Side chains at the interface of a YopX minibinder

A tryptophan on a strand of the bacterial protein YopX marks the site addressed by this 65-residue minibinder, which meets it with two helices and their connecting loop. Nothing here is measured in a lab: every structure and outcome comes from a computational prediction.

Target sequence: MDQKGKNFWEMGQKYFIRTVTHHVTGRLVGIDTHELVLEDAAWIADDGRFADALKNGTFKEVEPFPDGMVVVGRGSIIDGCYWNHELPREQK

Starting binder: GERARLRRKLRRIQRRLARHKLMFRAQLPGISGEHRDIFVQQYRWAVRLFERRIARAQRAVAAAQ

Predicted structure:
Amino acid sequence: MDQKGKNFWEMGQKYFIRTVTHHVTGRLVGIDTHELVLEDAAWIADDGRFADALKNGTFKEVEPFPDGMVVVGRGSIIDGCYWNHELPREQK
Amino acid sequence: GERARLRRKLRRIQRRLARHKLMFRAQLPGISGEHRDIFVQQYRWAVRLFERRIARAQRAVAAAQ
């Protein structure tokens, strides 16, 4: 595809997303104008130091979503980055 | 000291819950009908999570020297 049209949000890719109210990790499985849908998703209740989380893949407090799926309103997103570590799947 | 630090953590969690409630109200009209029920369920789950974390933080403040 044309590089100019490449979207940062790619289906199947893992992300760490920070929103105005909370942070999540997950694998992108749905996207439209208004929302993202992630699976294998967890609520990051306390990410600790942001740089350490990105470097080491470690968080202080993690709460997996009950069904493993989350809907994120795109308008709430502060930023997102690729998550190059295992997705957290256990409560911590 | 430790009690003051724990009180600051408690206030932070309380502020995040308040903000989460405001953002939910602002976002809900834009969520597709297909995903609206899931979005509401995750919000309710998140509120319960915040409330449990607040209760835990309140107990920690009460126990601190």

Each design alters the running best, and its substitutions carry forward only if it ranks higher. Substituted residues always belong to the binder.

Does I38->L + Q42->N reduce predicted binding to the target? On helix 2, I38 only grazes target V71, while Q42 rests against V71 and hydrogen-bonds to its backbone.

Prediction: No, it increases it greatly, and both substitutions are kept. L38 lies against target M69 and V71, while N42 touches V70 and bonds to the backbone of M69 and V71. Closer packing and the added bond may both help.

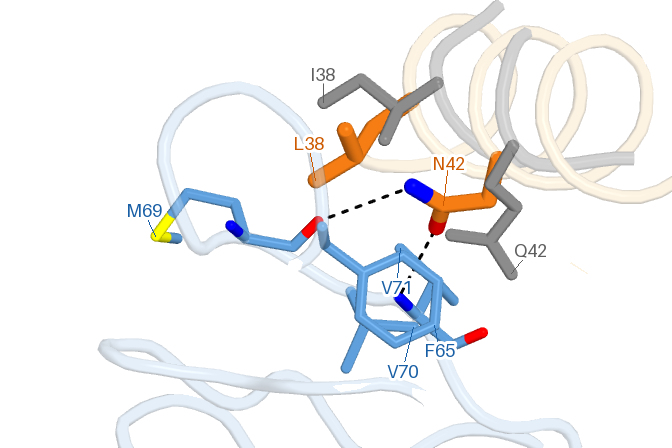
I38->L + Q42->N near target M69, V70 and V71, with old side chains gray, new ones orange and target residues blue. Throughout, dashed lines are the polar contacts of just the one model drawn; only those that persist from model to model count as bonds in the text.

Is the F39->G variant a weaker or stronger partner for the target? F39, on helix 2, leans on target V71.

Prediction: Much weaker, it appears. The binder cannot be placed reliably. Glycine probably leaves a hydrophobic gap and may loosen the helix.

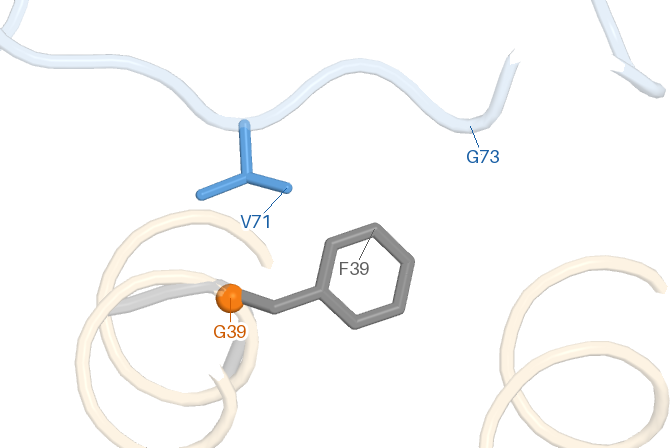
F39->G beside target V71 and G73.

Does D37->S leave the binder's predicted affinity intact? D37, on helix 2, makes no consistent contact with the target.

Prediction: Yes, affinity is essentially intact. Serine makes none either, suggesting that this position lies outside the interface.

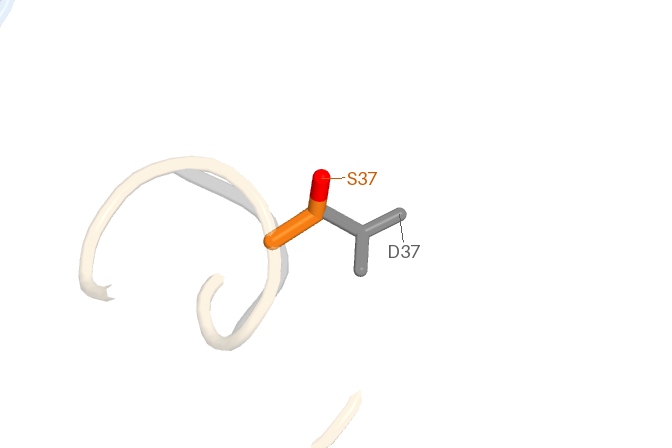
D37->S, with no target residue near enough to show.

Does L49->Y reduce modelled binding? L49, on helix 2, sits against target W43 and E63.

Prediction: No, binding holds. Tyrosine keeps both partners, so its ring can apparently supply the surface that leucine provides.

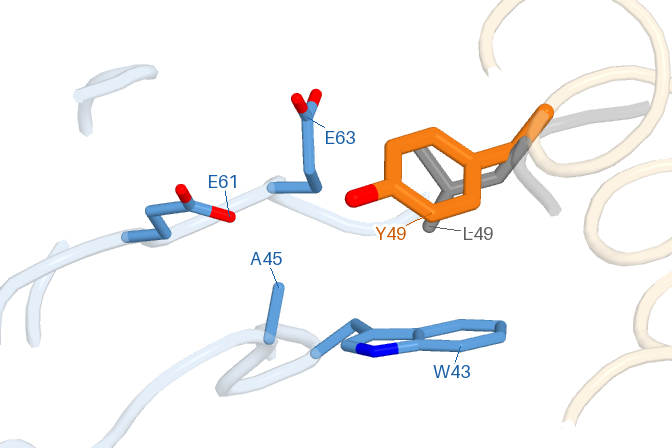
L49->Y beside target W43 and E63.

Is the L49->H + R53->N variant a weaker or stronger partner? L49 touches target W43 and E63, and R53, a turn further along, forms a salt bridge with target E61.

Prediction: Weaker, it appears. H49 hydrogen-bonds to target W43 and E63, but N53 has no stable partner. The new polar contacts may not repay the lost bridge and leucine's nonpolar surface.

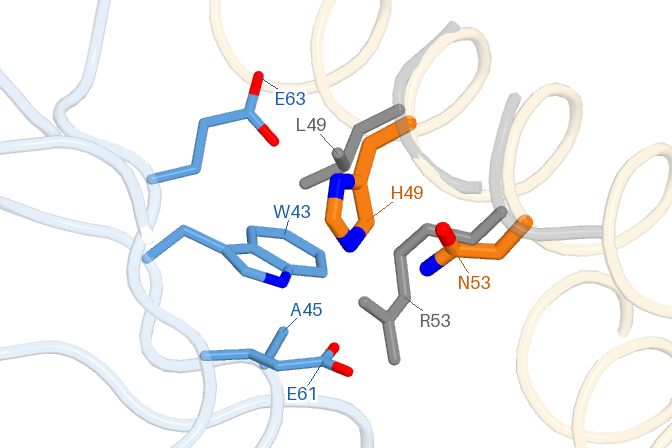
L49->H + R53->N near target W43, E61 and E63.

Does F39->Y + F50->Y leave computed affinity intact? These helix 2 rings meet target V71 and W43, respectively.

Prediction: Yes, it is about the same. Both contacts persist, and Y50 bonds to the backbone of target T21 as binder H20 loses its bond to T21. Retaining six-membered rings probably preserves the fit.

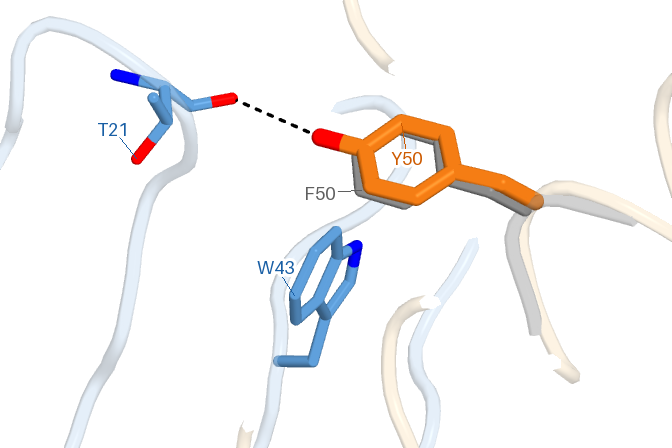
F50->Y beside target T21 and W43.

Does L49->V + R56->Y reduce predicted binding? On helix 2, L49 contacts target W43 and E63, and R56 pairs with the charge of target E61.

Prediction: Yes, it reduces it sharply. V49 keeps both neighbors, but Y56 finds no lasting contact, and binder H20 leaves target W43. Valine's shorter reach and poor helix preference could matter, as could the tyrosine.

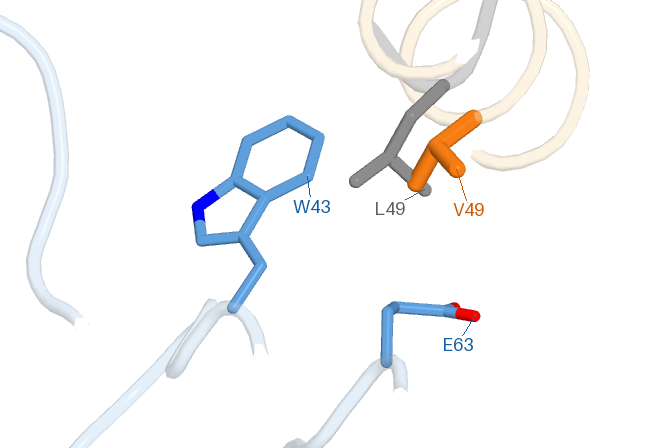
L49->V beside target W43 and E63.

Is the F39->I variant a weaker or stronger partner? The ring of F39 rests on target V71.

Prediction: Far weaker, it appears. No dependable bound arrangement emerges. Hydrophobicity alone seems insufficient here, since branched isoleucine cannot mimic a flat ring.

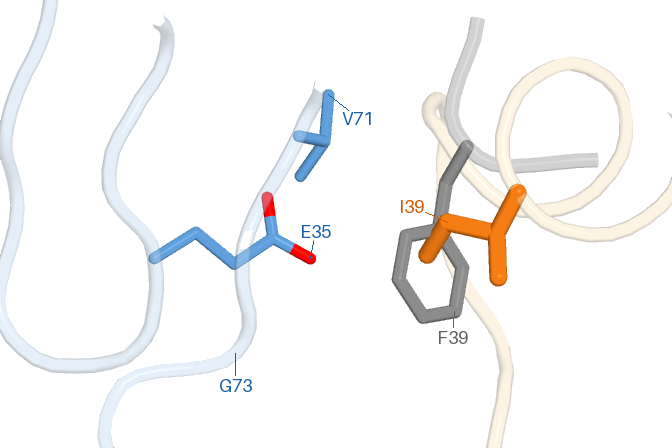
F39->I near target E35, V71 and G73.

Does R16->N leave modelled affinity intact? R16, on helix 1, only brushes target T21 and A45.

Prediction: No, affinity actually increases, and N16 joins the running best. It settles against target T21, while binder R53 gains contact with target A45. A short polar side chain may fit this loop more comfortably than a long, flexible arginine.

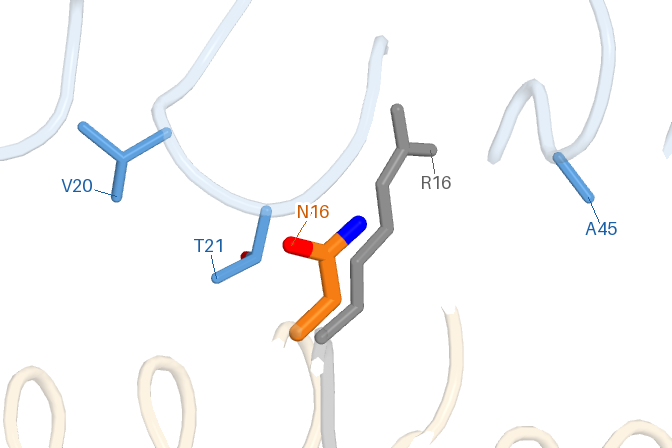
R16->N near target V20, T21 and A45.

Does L38->V + A46->Y reduce computed binding? On helix 2, L38 covers target M69 and V71, and A46 touches target W43.

Prediction: Yes, severely. V38 keeps its partners and Y46 reaches target H22, W43 and F65, but binder N16 and H20 lose contacts with the target. Tyrosine may push helix 1 aside, although valine could also be responsible.

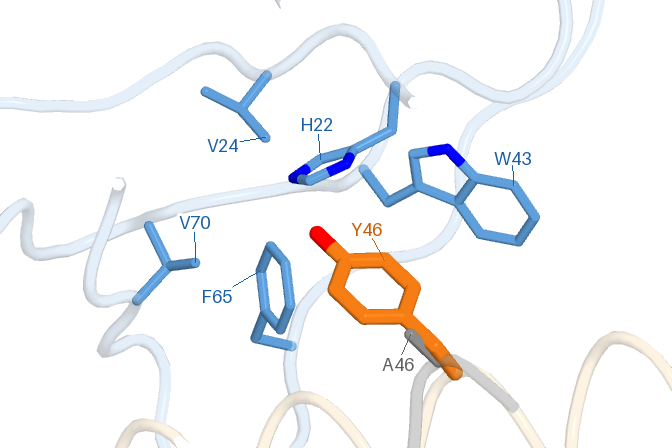
A46->Y among target H22, W43 and F65.

Is the R56->M variant a weaker or stronger partner? R56 forms a salt bridge with target E61.

Prediction: Apparently neither. Methionine makes no regular contact, so the bridge seems dispensable, perhaps because binder R53 also pairs with target E61.

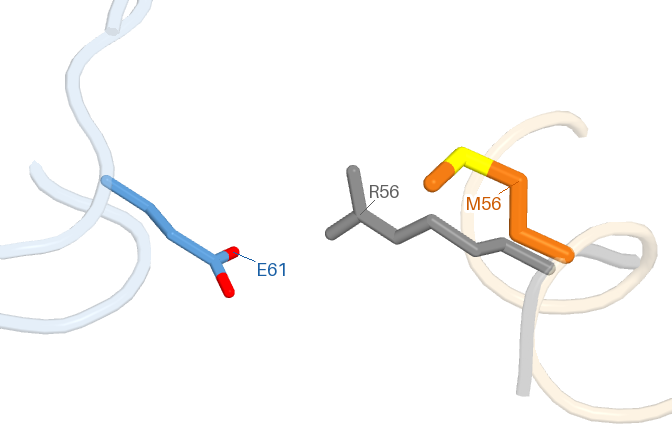
R56->M beside target E61.

Does L38->N + L49->D leave predicted affinity intact? L38 lies on target M69 and V71, and L49 on target W43 and E63.

Prediction: No, affinity drops steeply. The binder's placement becomes uncertain. Two hydrophobic side chains turn polar, and aspartate may repel target E63, but their effects cannot be separated.

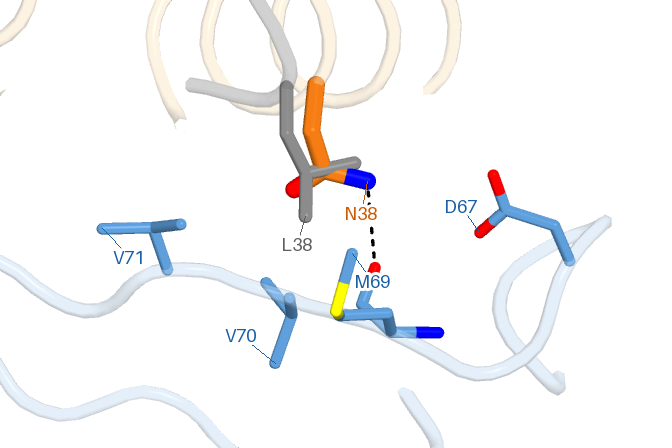
L38->N near target M69, V70 and V71.

Does N42->A + F50->Y reduce modelled binding? N42 bonds to the backbone of target M69 and V71, and F50 adjoins target W43.

Prediction: Yes, greatly. A42 loses both bonds and merely skims target V70, while Y50 again bonds to target T21. Since Y50 is tolerated alongside Y39, the missing bonds are a plausible cause, though alanine is not tested alone.

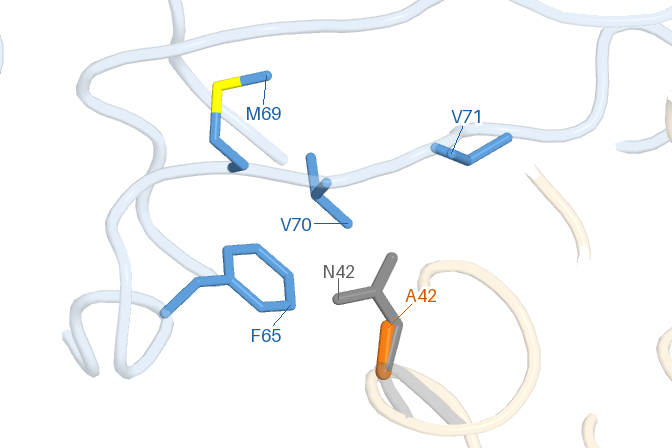
N42->A near target M69, V70 and V71.

Is the M23->L + A46->I variant a weaker or stronger partner? M23, on helix 1, touches target V20 and S76, while A46 meets target W43.

Prediction: Stronger, it appears, and both substitutions carry forward. L23 retains target V20, and I46 spans target H22, W43 and F65. Binder N16 gains hydrogen bonds to target T21 and D46 as binder H20 lets go of T21. Isoleucine may fill space that alanine leaves empty, but either substitution could contribute.

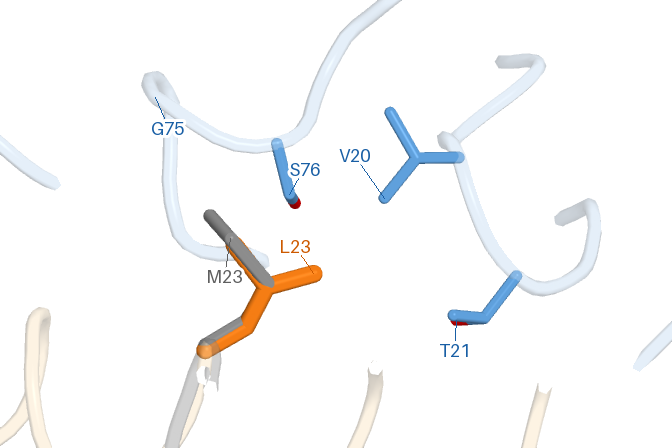
M23->L near target V20, T21 and S76.

Does K9->R + R12->N leave computed affinity intact? On helix 1, K9 scarcely reaches target D47, and R12 lies against target D46 and D47.

Prediction: Yes, affinity is about unchanged. R9 forms salt bridges with target D47 and E61, while N12 retains only a glancing contact with D46. Gain and loss may cancel.

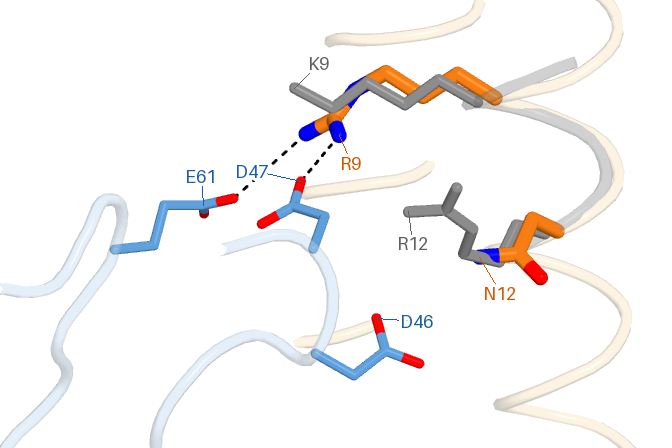
K9->R + R12->N near target D46, D47 and E61.

Does L23->P + R53->Y reduce predicted binding? L23 touches target V20, while R53 rests on target W43 and bridges to E61.

Prediction: Yes, by a wide margin. P23 still meets target V20, and Y53 trades the bridge for wider packing and a hydrogen bond to target E63. Binder W45 and I46 both lose target W43. Proline may distort helix 1, and tyrosine may displace helix 2.

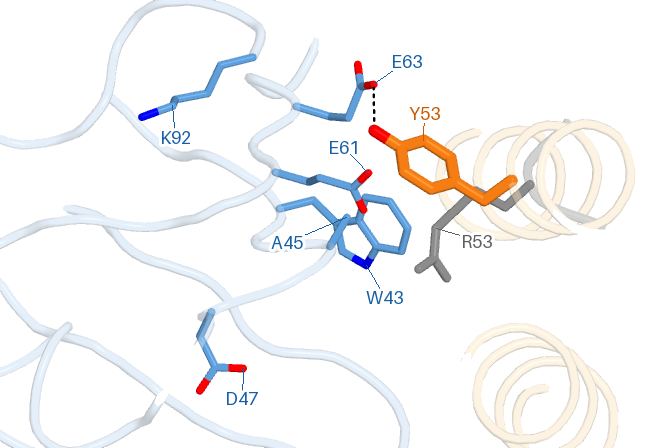
R53->Y among target W43, A45, E61 and E63.

Is the F39->W + L49->M variant a weaker or stronger partner? F39 contacts target V71, and L49 contacts target W43 and E63.

Prediction: Much weaker, it appears. Those contacts survive and W39 adds target G73, though binder N16 loses its bond to target D46. The contacts do not readily explain so large a fall; tryptophan may simply be too bulky.

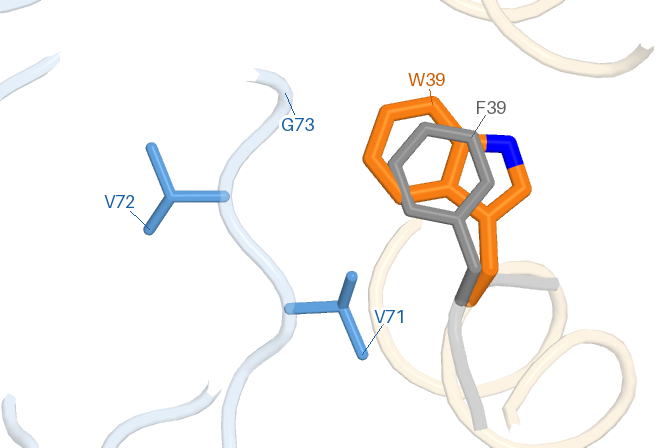
F39->W beside target V71, V72 and G73.

Does R12->H + L23->F leave modelled affinity intact? R12 lies along target D46 and D47, and L23 against target V20.

Prediction: Yes, affinity holds. H12 hydrogen-bonds to target D46, and F23 touches target V20 and S76. Both positions seem able to accommodate a ring.

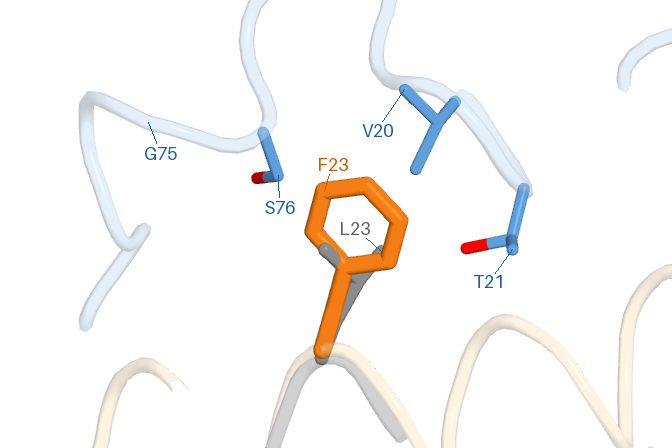
L23->F near target V20 and S76.

The best design overall carries R16->N + M23->L + I38->L + Q42->N + A46->I. It ranks far above the start, and its interface is predicted with confidence.

Final binder: GERARLRRKLRRIQRNLARHKLLFRAQLPGISGEHRDLFVQNYRWIVRLFERRIARAQRAVAAAQ

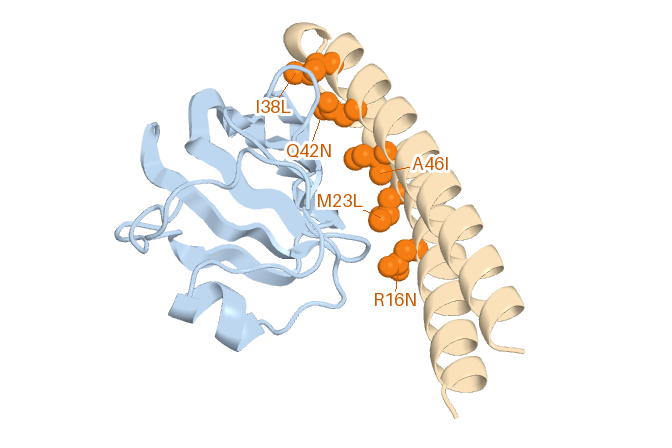
The whole final complex, with the target pale blue, the binder pale orange and side chains that differ from the start as orange spheres.

What does YopX want from a binder? Along target M69 to V71, the predictions favor leucine at binder position 38, a phenylalanine-sized ring at 39, and asparagine at 42 to bond with the backbone. Around target W43, they favor a hydrophobic cluster of binder W45 (never varied), isoleucine at 46, leucine or tyrosine at 49 and an aromatic ring at 50, with R53 reaching target E61. On helix 1, they favor asparagine at 16 beside target T21 and a nonpolar side chain such as leucine at 23. Binder positions 9, 12, 37 and 56 appear more forgiving.

The predictions disfavor glycine or isoleucine at binder position 39. On the less certain evidence of paired substitutions, they also discourage proline at 23, valine or asparagine at 38, tryptophan at 39, alanine at 42, tyrosine at 46, histidine, valine, aspartate or methionine at 49, and giving up arginine at 53.